Improving a small helical binder against an archaeal transposase domain

The target is an archaeal protein containing a transposase InsH N-terminal domain. Its site is mostly helical, with a nonpolar surface bordered by a short loop and a patch rich in arginine. The binder is a three-helix miniprotein of 78 residues. All structures and binding effects here are model predictions, not experimental findings.

Target sequence: MALKEDRIGQTWLVPQRLIDFIPGNHICYFVANLVEELDFREIDQKYMHTPGEAAYSRRMLLRIVIMASIDGIFSSRRIARLAEENLVYMYLSGMDKPDFRTINRFKIECGDQIEEAFKMTVKIARKWKL

Starting binder sequence: QEAVKEFLKEFQKESTESNDELQEIREEGSPEDILIAAIFRLILYFAKQEKFSKGYDEDEKIKIFFEMDDELEKMEEQ

Predicted structure:
Amino acid sequence: MALKEDRIGQTWLVPQRLIDFIPGNHICYFVANLVEELDFREIDQKYMHTPGEAAYSRRMLLRIVIMASIDGIFSSRRIARLAEENLVYMYLSGMDKPDFRTINRFKIECGDQIEEAFKMTVKIARKWKL
Amino acid sequence: QEAVKEFLKEFQKESTESNDELQEIREEGSPEDILIAAIFRLILYFAKQEKFSKGYDEDEKIKIFFEMDDELEKMEEQ
Repeated sequence: MALKEDRIGQTWLVPQRLIDFIPGNHICYFVANLVEELDFREIDQKYMHTPGEAAYSRRMLLRIVIMASIDGIFSSRRIARLAEENLVYMYLSGMDKPDFRTINRFKIECGDQIEEAFKMTVKIARKWKL
Repeated sequence: QEAVKEFLKEFQKESTESNDELQEIREEGSPEDILIAAIFRLILYFAKQEKFSKGYDEDEKIKIFFEMDDELEKMEEQ
């Protein structure tokens, strides 16, 4: 048989996870692991006196910004669209849909988090080389 | 506005060179090497953005950052 059956609209009988559709060797899993290992306590204390509503997780915002850099994407509007439509970015965002204003303001404020991510990445690279 | 376009033109030139290097790393490099390159690129971008915005008041900085995002989207659509 030369043609595959078209299965658009097929109902799944087993619960599916986003990771079931993302290749197991995708770099996004390393991004998630890196950000999970970061210590946000000092950074959270720095921002605790500006109470807000249920703000989006800074870990989540950092994950999608780092992944976007790997993909060569810097526009907050494009990142927001990816978080709505792209399986990898949906996984990294935890199915949240931050708007472009939220992402752009995070980029303005994220210098400390980016420096910690760099330090952790170097530490991990040295550990894995040996 | 014209200064924003000039800043982004320089960033795009540097980003294109960095993207070529990152593409080589993605083909042969470890996940750690990919992450190091991508995060270093973010550090450079934010350092340049901070320098570019120096001397503007807060309201102007916010407008400039959103203008940068609009121009980035246009440049990246290619």

At the start, the binder's second helix lies along the nonpolar surface, which includes the target's Phe30, Ile66 and Phe118. Its third helix runs past the target's loop at Phe74 and Ser75 and the neighboring arginines. Each mutant is made from and compared with the reference, the best design so far, which is initially the starting binder. Substitutions are always in the binder.

The first mutant changes asparagine 19 to leucine, glutamate 32 to aspartate, phenylalanine 65 to tyrosine and glutamate 73 to valine. Its predicted hold on the target is far looser than the reference's. In the reference, Glu32 rests against the target's Ile124, Ala125 and Trp128, and Glu73 forms a salt bridge with the target's Arg81. Aspartate offers less nonpolar surface and valine cannot pair with a charge, but the mutant has no reliable modelled position in which to check either explanation.

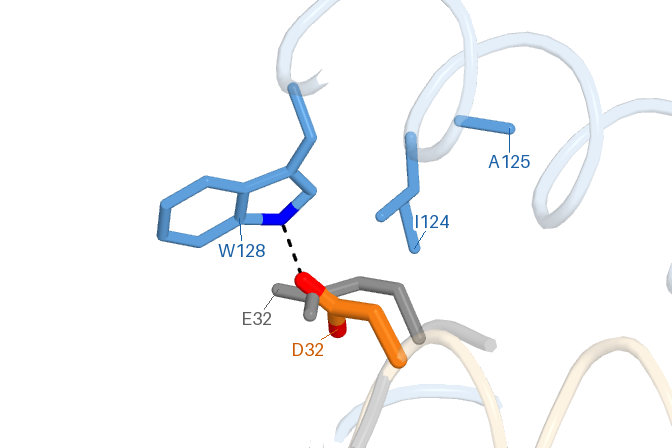
Glutamate 32 to aspartate beside the target's Ile124, Ala125 and Trp128, with the old side chain gray, the new one orange and target residues blue. Only one of the repeated predictions is pictured each time, with dashes for its possible hydrogen bonds; the description keeps to bonds found in a majority of the models.

Next come glutamate 32 to lysine, leucine 35 to phenylalanine, leucine 42 to arginine and tyrosine 45 to threonine. The complex is predicted to bind much less tightly, and its geometry is uncertain. Leu42 normally sits among the target's Val65, Ile66, Phe74 and Ile114. Burying a charged arginine there is probably costly, although the other substitutions may contribute.

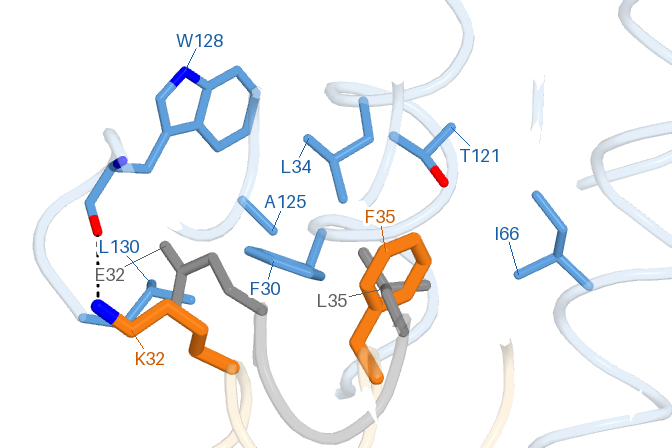
Leucine 35 to phenylalanine and glutamate 32 to lysine, with target residues including Phe30, Ile66 and Trp128.

With phenylalanine 40 to alanine and leucine 42 to glutamate, the binder loses a great deal of predicted affinity. No dependable complex emerges. Alanine is probably too short to reach the target's Phe118 as Phe40 does. Both charges have now accompanied a large loss at position 42, which suggests that its surroundings need a nonpolar side chain.

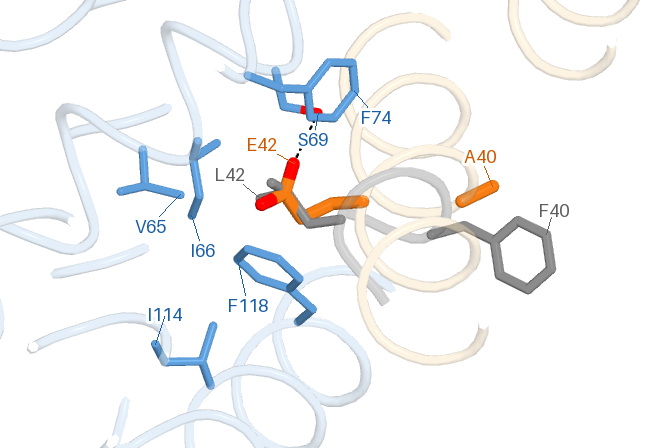
Leucine 42 to glutamate and phenylalanine 40 to alanine, near the target's Val65, Ile66, Phe74, Ile114 and Phe118.

After glutamate 32 to lysine, isoleucine 34 to phenylalanine, leucine 35 to threonine and aspartate 69 to glutamate, the binder is expected to bind far more loosely. Its placement is unresolved. In the reference, Ile34 and Leu35 fit against the target's Ile27, Phe30 and Val31, while Asp69 hydrogen bonds to the target's Ser76. Glutamate keeps the charge but adds a carbon, which could misalign those bonds.

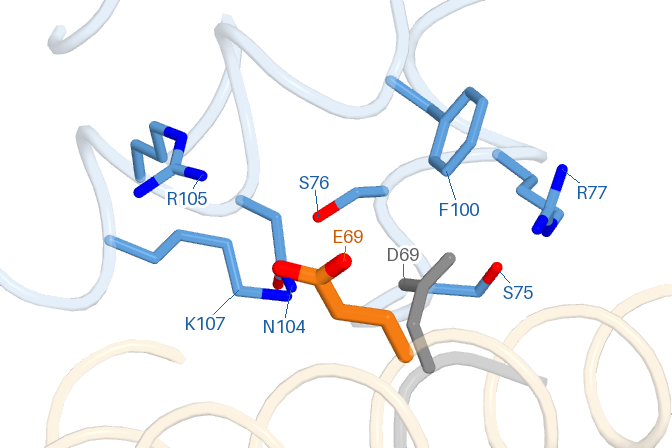
Aspartate 69 to glutamate, overlaid on the reference complex near the target's Ser75, Ser76, Arg77 and Asn104.

Another mutant combines proline 31 to threonine, leucine 72 to proline and glutamate 73 to tyrosine. Its computed grip is much weaker, and the model cannot place it with confidence. Leu72 normally covers the target's Phe74 and Ser75. Proline lacks a backbone amide hydrogen and may kink the third helix here, while tyrosine gives up the charge that pairs with the target's Arg81.

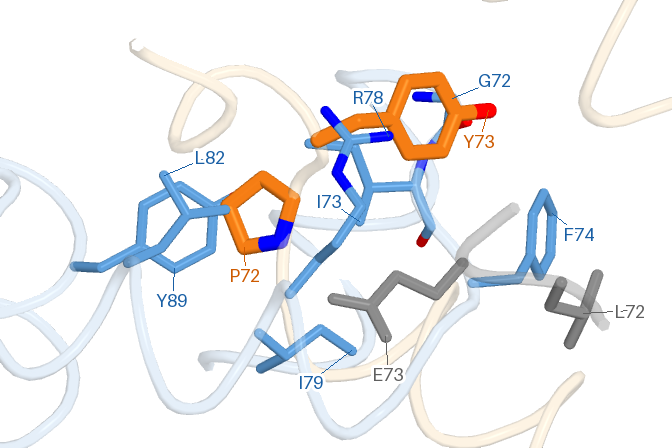
Glutamate 73 to tyrosine and leucine 72 to proline, overlaid on the reference complex near the target's Ile73, Phe74 and Arg78.

Changing arginine 41 to asparagine and tyrosine 45 to phenylalanine gives a complex predicted to bind about as tightly as the reference. Asn41 loses arginine's hydrogen bond to the backbone of the target's Ser69 and only grazes the site. Phe45 meets the target's Phe74 just as tyrosine does. That hydrogen bond and the tyrosine hydroxyl therefore seem dispensable. The starting binder remains the reference.

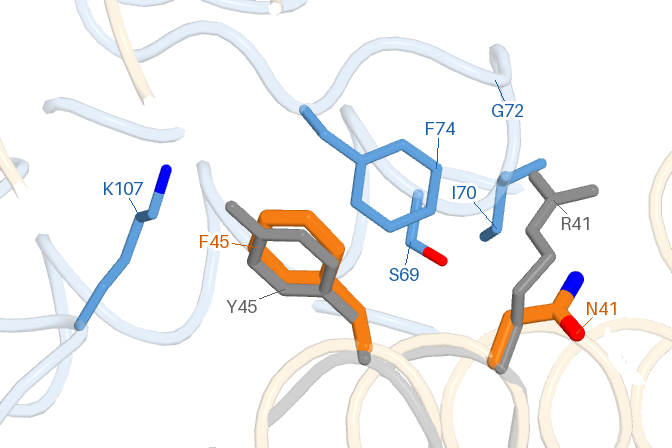
Arginine 41 to asparagine and tyrosine 45 to phenylalanine, near the target's Ser69, Ile70 and Phe74.

The mutant with isoleucine 36 to leucine, arginine 41 to asparagine, isoleucine 62 to leucine and phenylalanine 66 to glutamate gains predicted affinity. Leu36 adds the target's Phe118 to an existing contact with Thr121, and Asn41 rests on the target's Phe74. Whereas Ile62 only brushes the target's Arg105, Leu62 lies against Asn104, Arg105 and Ile108. Leucine branches farther from the backbone, which may improve its reach and also suits a helix. Glu66 touches less of the target than phenylalanine does, but brings a negative charge to a basic region. The credit cannot be divided, and all four substitutions pass into the new reference.

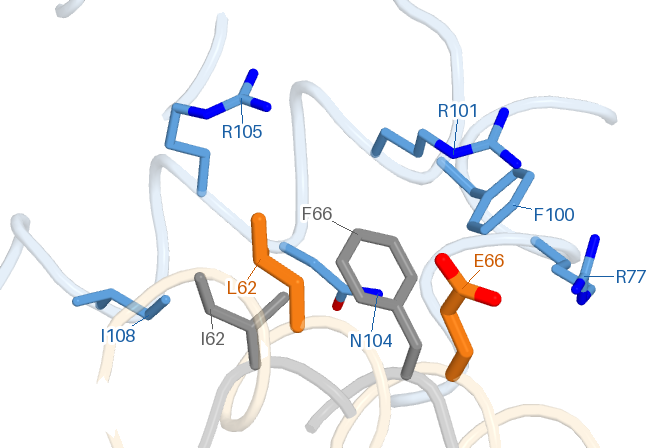
Phenylalanine 66 to glutamate and isoleucine 62 to leucine, near the target's Arg77, Phe100, Asn104, Arg105 and Ile108.

After aspartate 33 to serine, isoleucine 39 to glutamine, aspartate 70 to asparagine and leucine 72 to isoleucine, binding is expected to be much looser. Ile39 touches the target's Ile66, Ala117, Phe118 and Thr121, but polar glutamine retains only Phe118. Ser33 loses a salt bridge to the target's Lys129, and Asn70 reduces the one with the target's Arg77 to a hydrogen bond. Ile72 keeps leucine's partners, so the other changes are likelier causes.

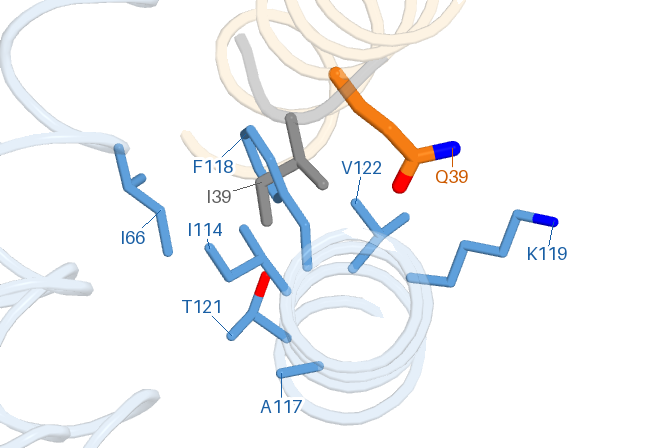
Isoleucine 39 to glutamine, with target residues including Ile66, Ala117, Phe118 and Thr121.

The following mutant carries leucine 35 to glutamate, leucine 36 to glycine, glutamate 73 to leucine and glutamate 76 to leucine. Its predicted hold is far weaker, with no settled arrangement on the target. It removes two leucines from the nonpolar face and the glutamates that pair with the target's Arg81 and Arg78. Both regions plausibly suffer from this mismatch.

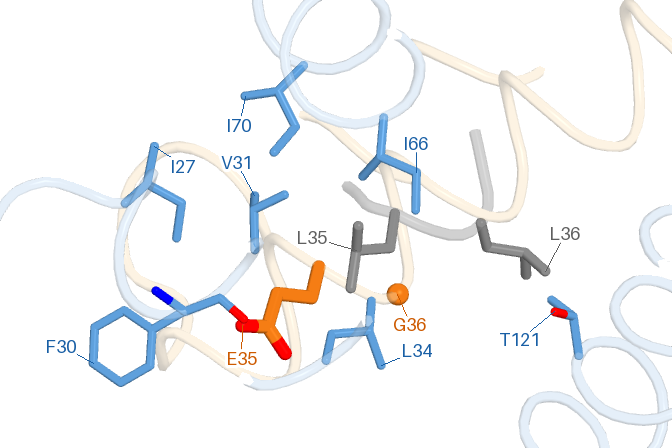
Leucine 35 to glutamate and leucine 36 to glycine, near the target's Phe30, Val31, Ile66 and Thr121.

With isoleucine 25 to alanine, glutamate 32 to proline and tyrosine 45 to phenylalanine, the complex is predicted to bind much more tightly. Pro32 gives up glutamate's hydrogen bond to the target's Trp128 but nestles against Ile124, Ala125 and Trp128. The binder's Pro31 also gains contact with the target's Ile27 and Trp128, and its Leu36 with Val122. Proline is well tolerated in the first turn of a helix, and its uncharged ring may suit this nonpolar spot. Position 25 makes no lasting target contact either way, and Phe45 still meets the target's Phe74. Proline is thus the likeliest contributor, though it is not tested alone. This mutant becomes the reference.

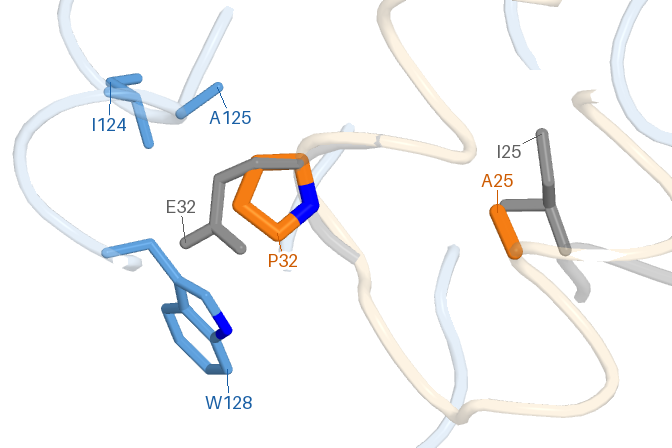
Glutamate 32 to proline and isoleucine 25 to alanine, with the target's Ile124, Ala125 and Trp128.

A mutant with leucine 36 to alanine, phenylalanine 40 to methionine, leucine 72 to glycine and glutamate 76 to proline loses much of its predicted affinity. Met40 makes fuller contact with the target's Phe118, but Ala36 hardly reaches it and loses Thr121 and Val122. Gly72 and Pro76 no longer engage the target, which removes Glu76's salt bridge to Arg78 and its hydrogen bonds to the loop backbone. Both replacements may also destabilize the third helix.

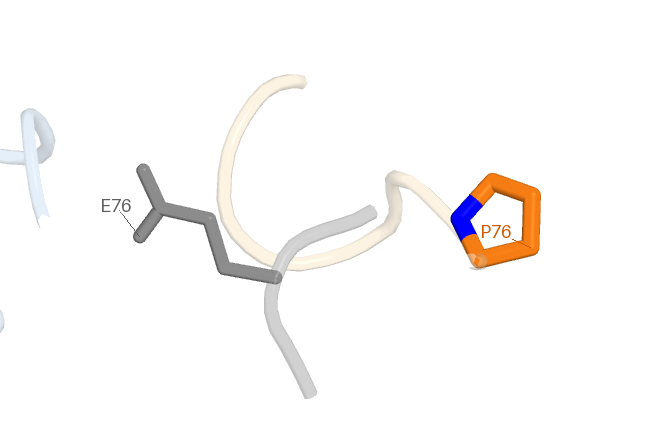
Glutamate 76 to proline, with the reference binder overlaid on the mutant's position and no target residue near enough to draw.

After proline 31 to lysine and phenylalanine 65 to tryptophan, the binder is expected to bind far more loosely. Lys31 gains a hydrogen bond to the backbone of the target's Asn25 but loses proline's contact with Trp128. Trp65 adds the target's Lys107 to its partners, while the binder's Asp69 loses contact with the target's Ser75. The new contacts apparently do not make up for the disturbed fit.

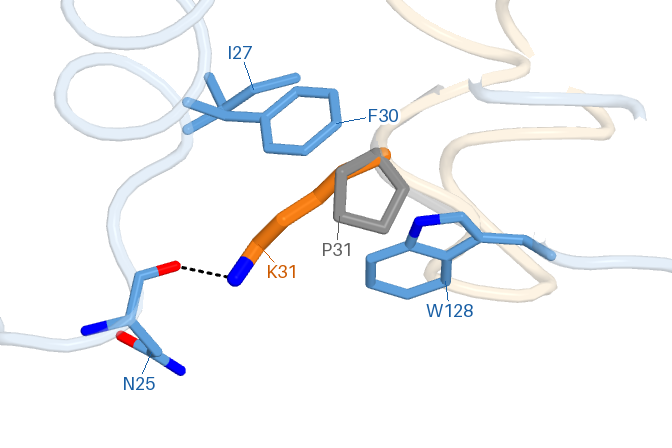
Proline 31 to lysine, near the target's Asn25, Ile27, Phe30 and Trp128.

With serine 30 to tyrosine and isoleucine 39 to valine, the modelled hold is much looser. Tyr30 makes a new hydrogen bond to the backbone of the target's Lys129, but Pro31 loses contact with the target's Trp128. Valine, one carbon smaller than isoleucine, no longer reaches the target's Ala117. These modest changes do not fully explain so large a loss.

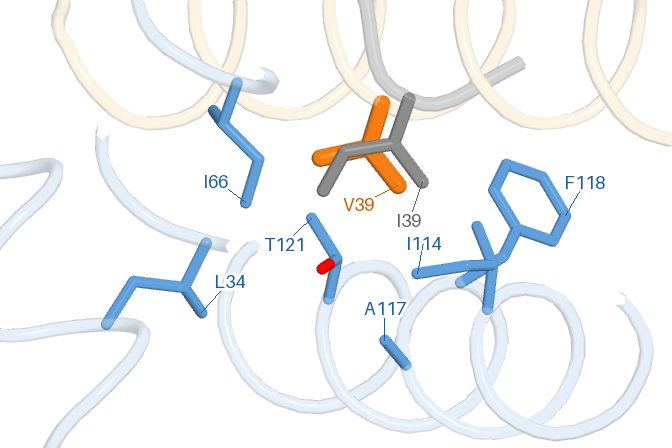
Isoleucine 39 to valine, with target residues including Ile66, Ala117 and Phe118.

Combining proline 31 to lysine, leucine 35 to asparagine, alanine 38 to valine and aspartate 69 to isoleucine gives a complex predicted to bind far less tightly. Its structure is unreliable. Ala38 sits close against the target's Ser69 and Ile70, where valine may be too bulky. Isoleucine's side chain also cannot replace Asp69's hydrogen bonds around the target's Ser76 and Asn104.

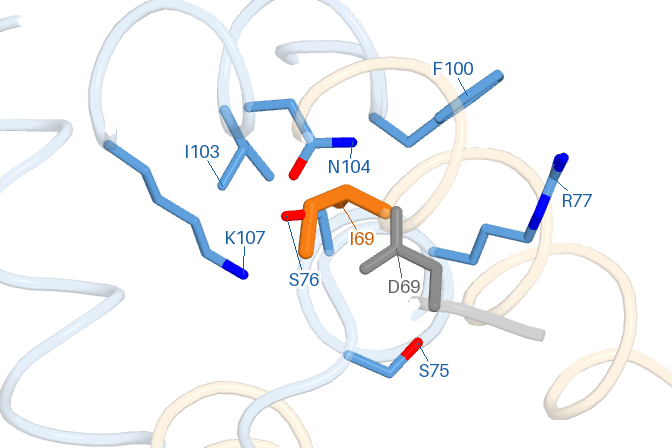
Aspartate 69 to isoleucine, overlaid on the reference complex near the target's Ser75, Ser76, Arg77 and Asn104.

The mutant with arginine 26 to lysine and isoleucine 43 to lysine gains predicted affinity. Lys26 keeps the hydrogen bond to the backbone of the target's Ile70 and also leans against that residue. Lys43 preserves isoleucine's contacts with the target's Ile114 and Phe118 and adds a salt bridge to Glu115. Lysine seems well suited to this border, since its carbon chain can cover nonpolar surface while its tip reaches a charge. The two substitutions are not separated, and both enter the new reference.

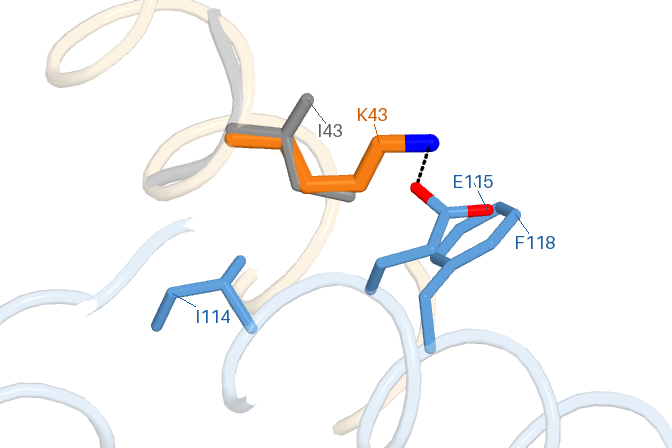
Isoleucine 43 to lysine, beside the target's Ile114, Glu115 and Phe118.

After leucine 35 to asparagine, aspartate 69 to threonine and glutamate 76 to phenylalanine, binding is expected to be far looser. The model finds no trustworthy placement. Asparagine is a poor chemical match for the target's Phe30 and Val31, and the other substitutions remove two acids that hydrogen bond in and around the target's loop. Any of these could contribute.

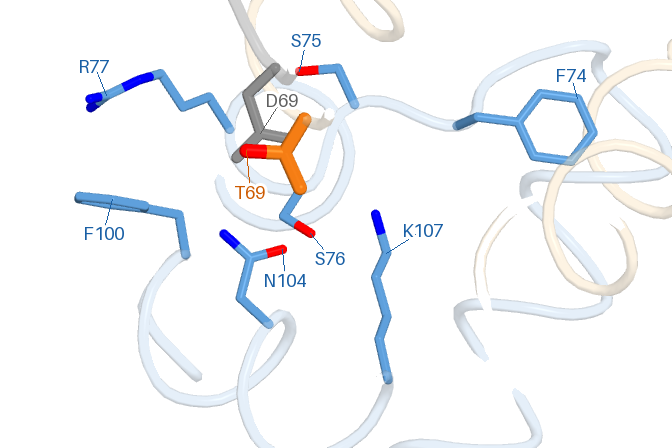
Aspartate 69 to threonine, overlaid on the reference complex near the target's Ser75, Ser76, Arg77 and Asn104.

The best design overall is the reference that acquired Lys26 and Lys43. It also carries Ala25, Pro32, Leu36, Asn41, Phe45, Leu62 and Glu66. It is predicted to bind far better than the starting binder, with a confidently modelled interface.

Final binder sequence: QEAVKEFLKEFQKESTESNDELQEAKEEGSPPDILLAAIFNLKLFFAKQEKFSKGYDEDEKLKIFEEMDDELEKMEEQ

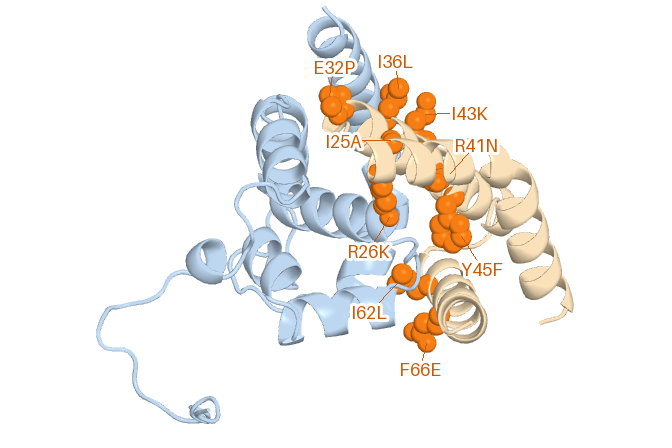
The final complex, with the target pale blue, the binder pale orange and side chains that differ from the start as orange spheres.

Against this target, the predictions favor a second helix with a closely fitting nonpolar face. Binder positions 31 and 32 suit prolines beside the target's Trp128. Positions 35, 36 and 42 suit leucine, position 39 isoleucine and position 38 a small alanine, while an aromatic ring at 45 covers the target's Phe74. At the edge, Lys43 reaches the target's Glu115.

On the third helix, they favor Leu62 and Phe65 against the target's Ile108, and Leu72 against its loop. Asp69 and Glu76 supply hydrogen bonds, and acids at 66, 70, 73 and 76 pair with the target's Arg77, Arg78 and Arg81. Since every mutant carries several substitutions, these preferences remain inferences. The predictions argue against polar or charged residues at 35, 39 and 42, smaller side chains at 36 and 39, replacing Asp69 or the arginine-binding acids, and placing proline or glycine within the third helix.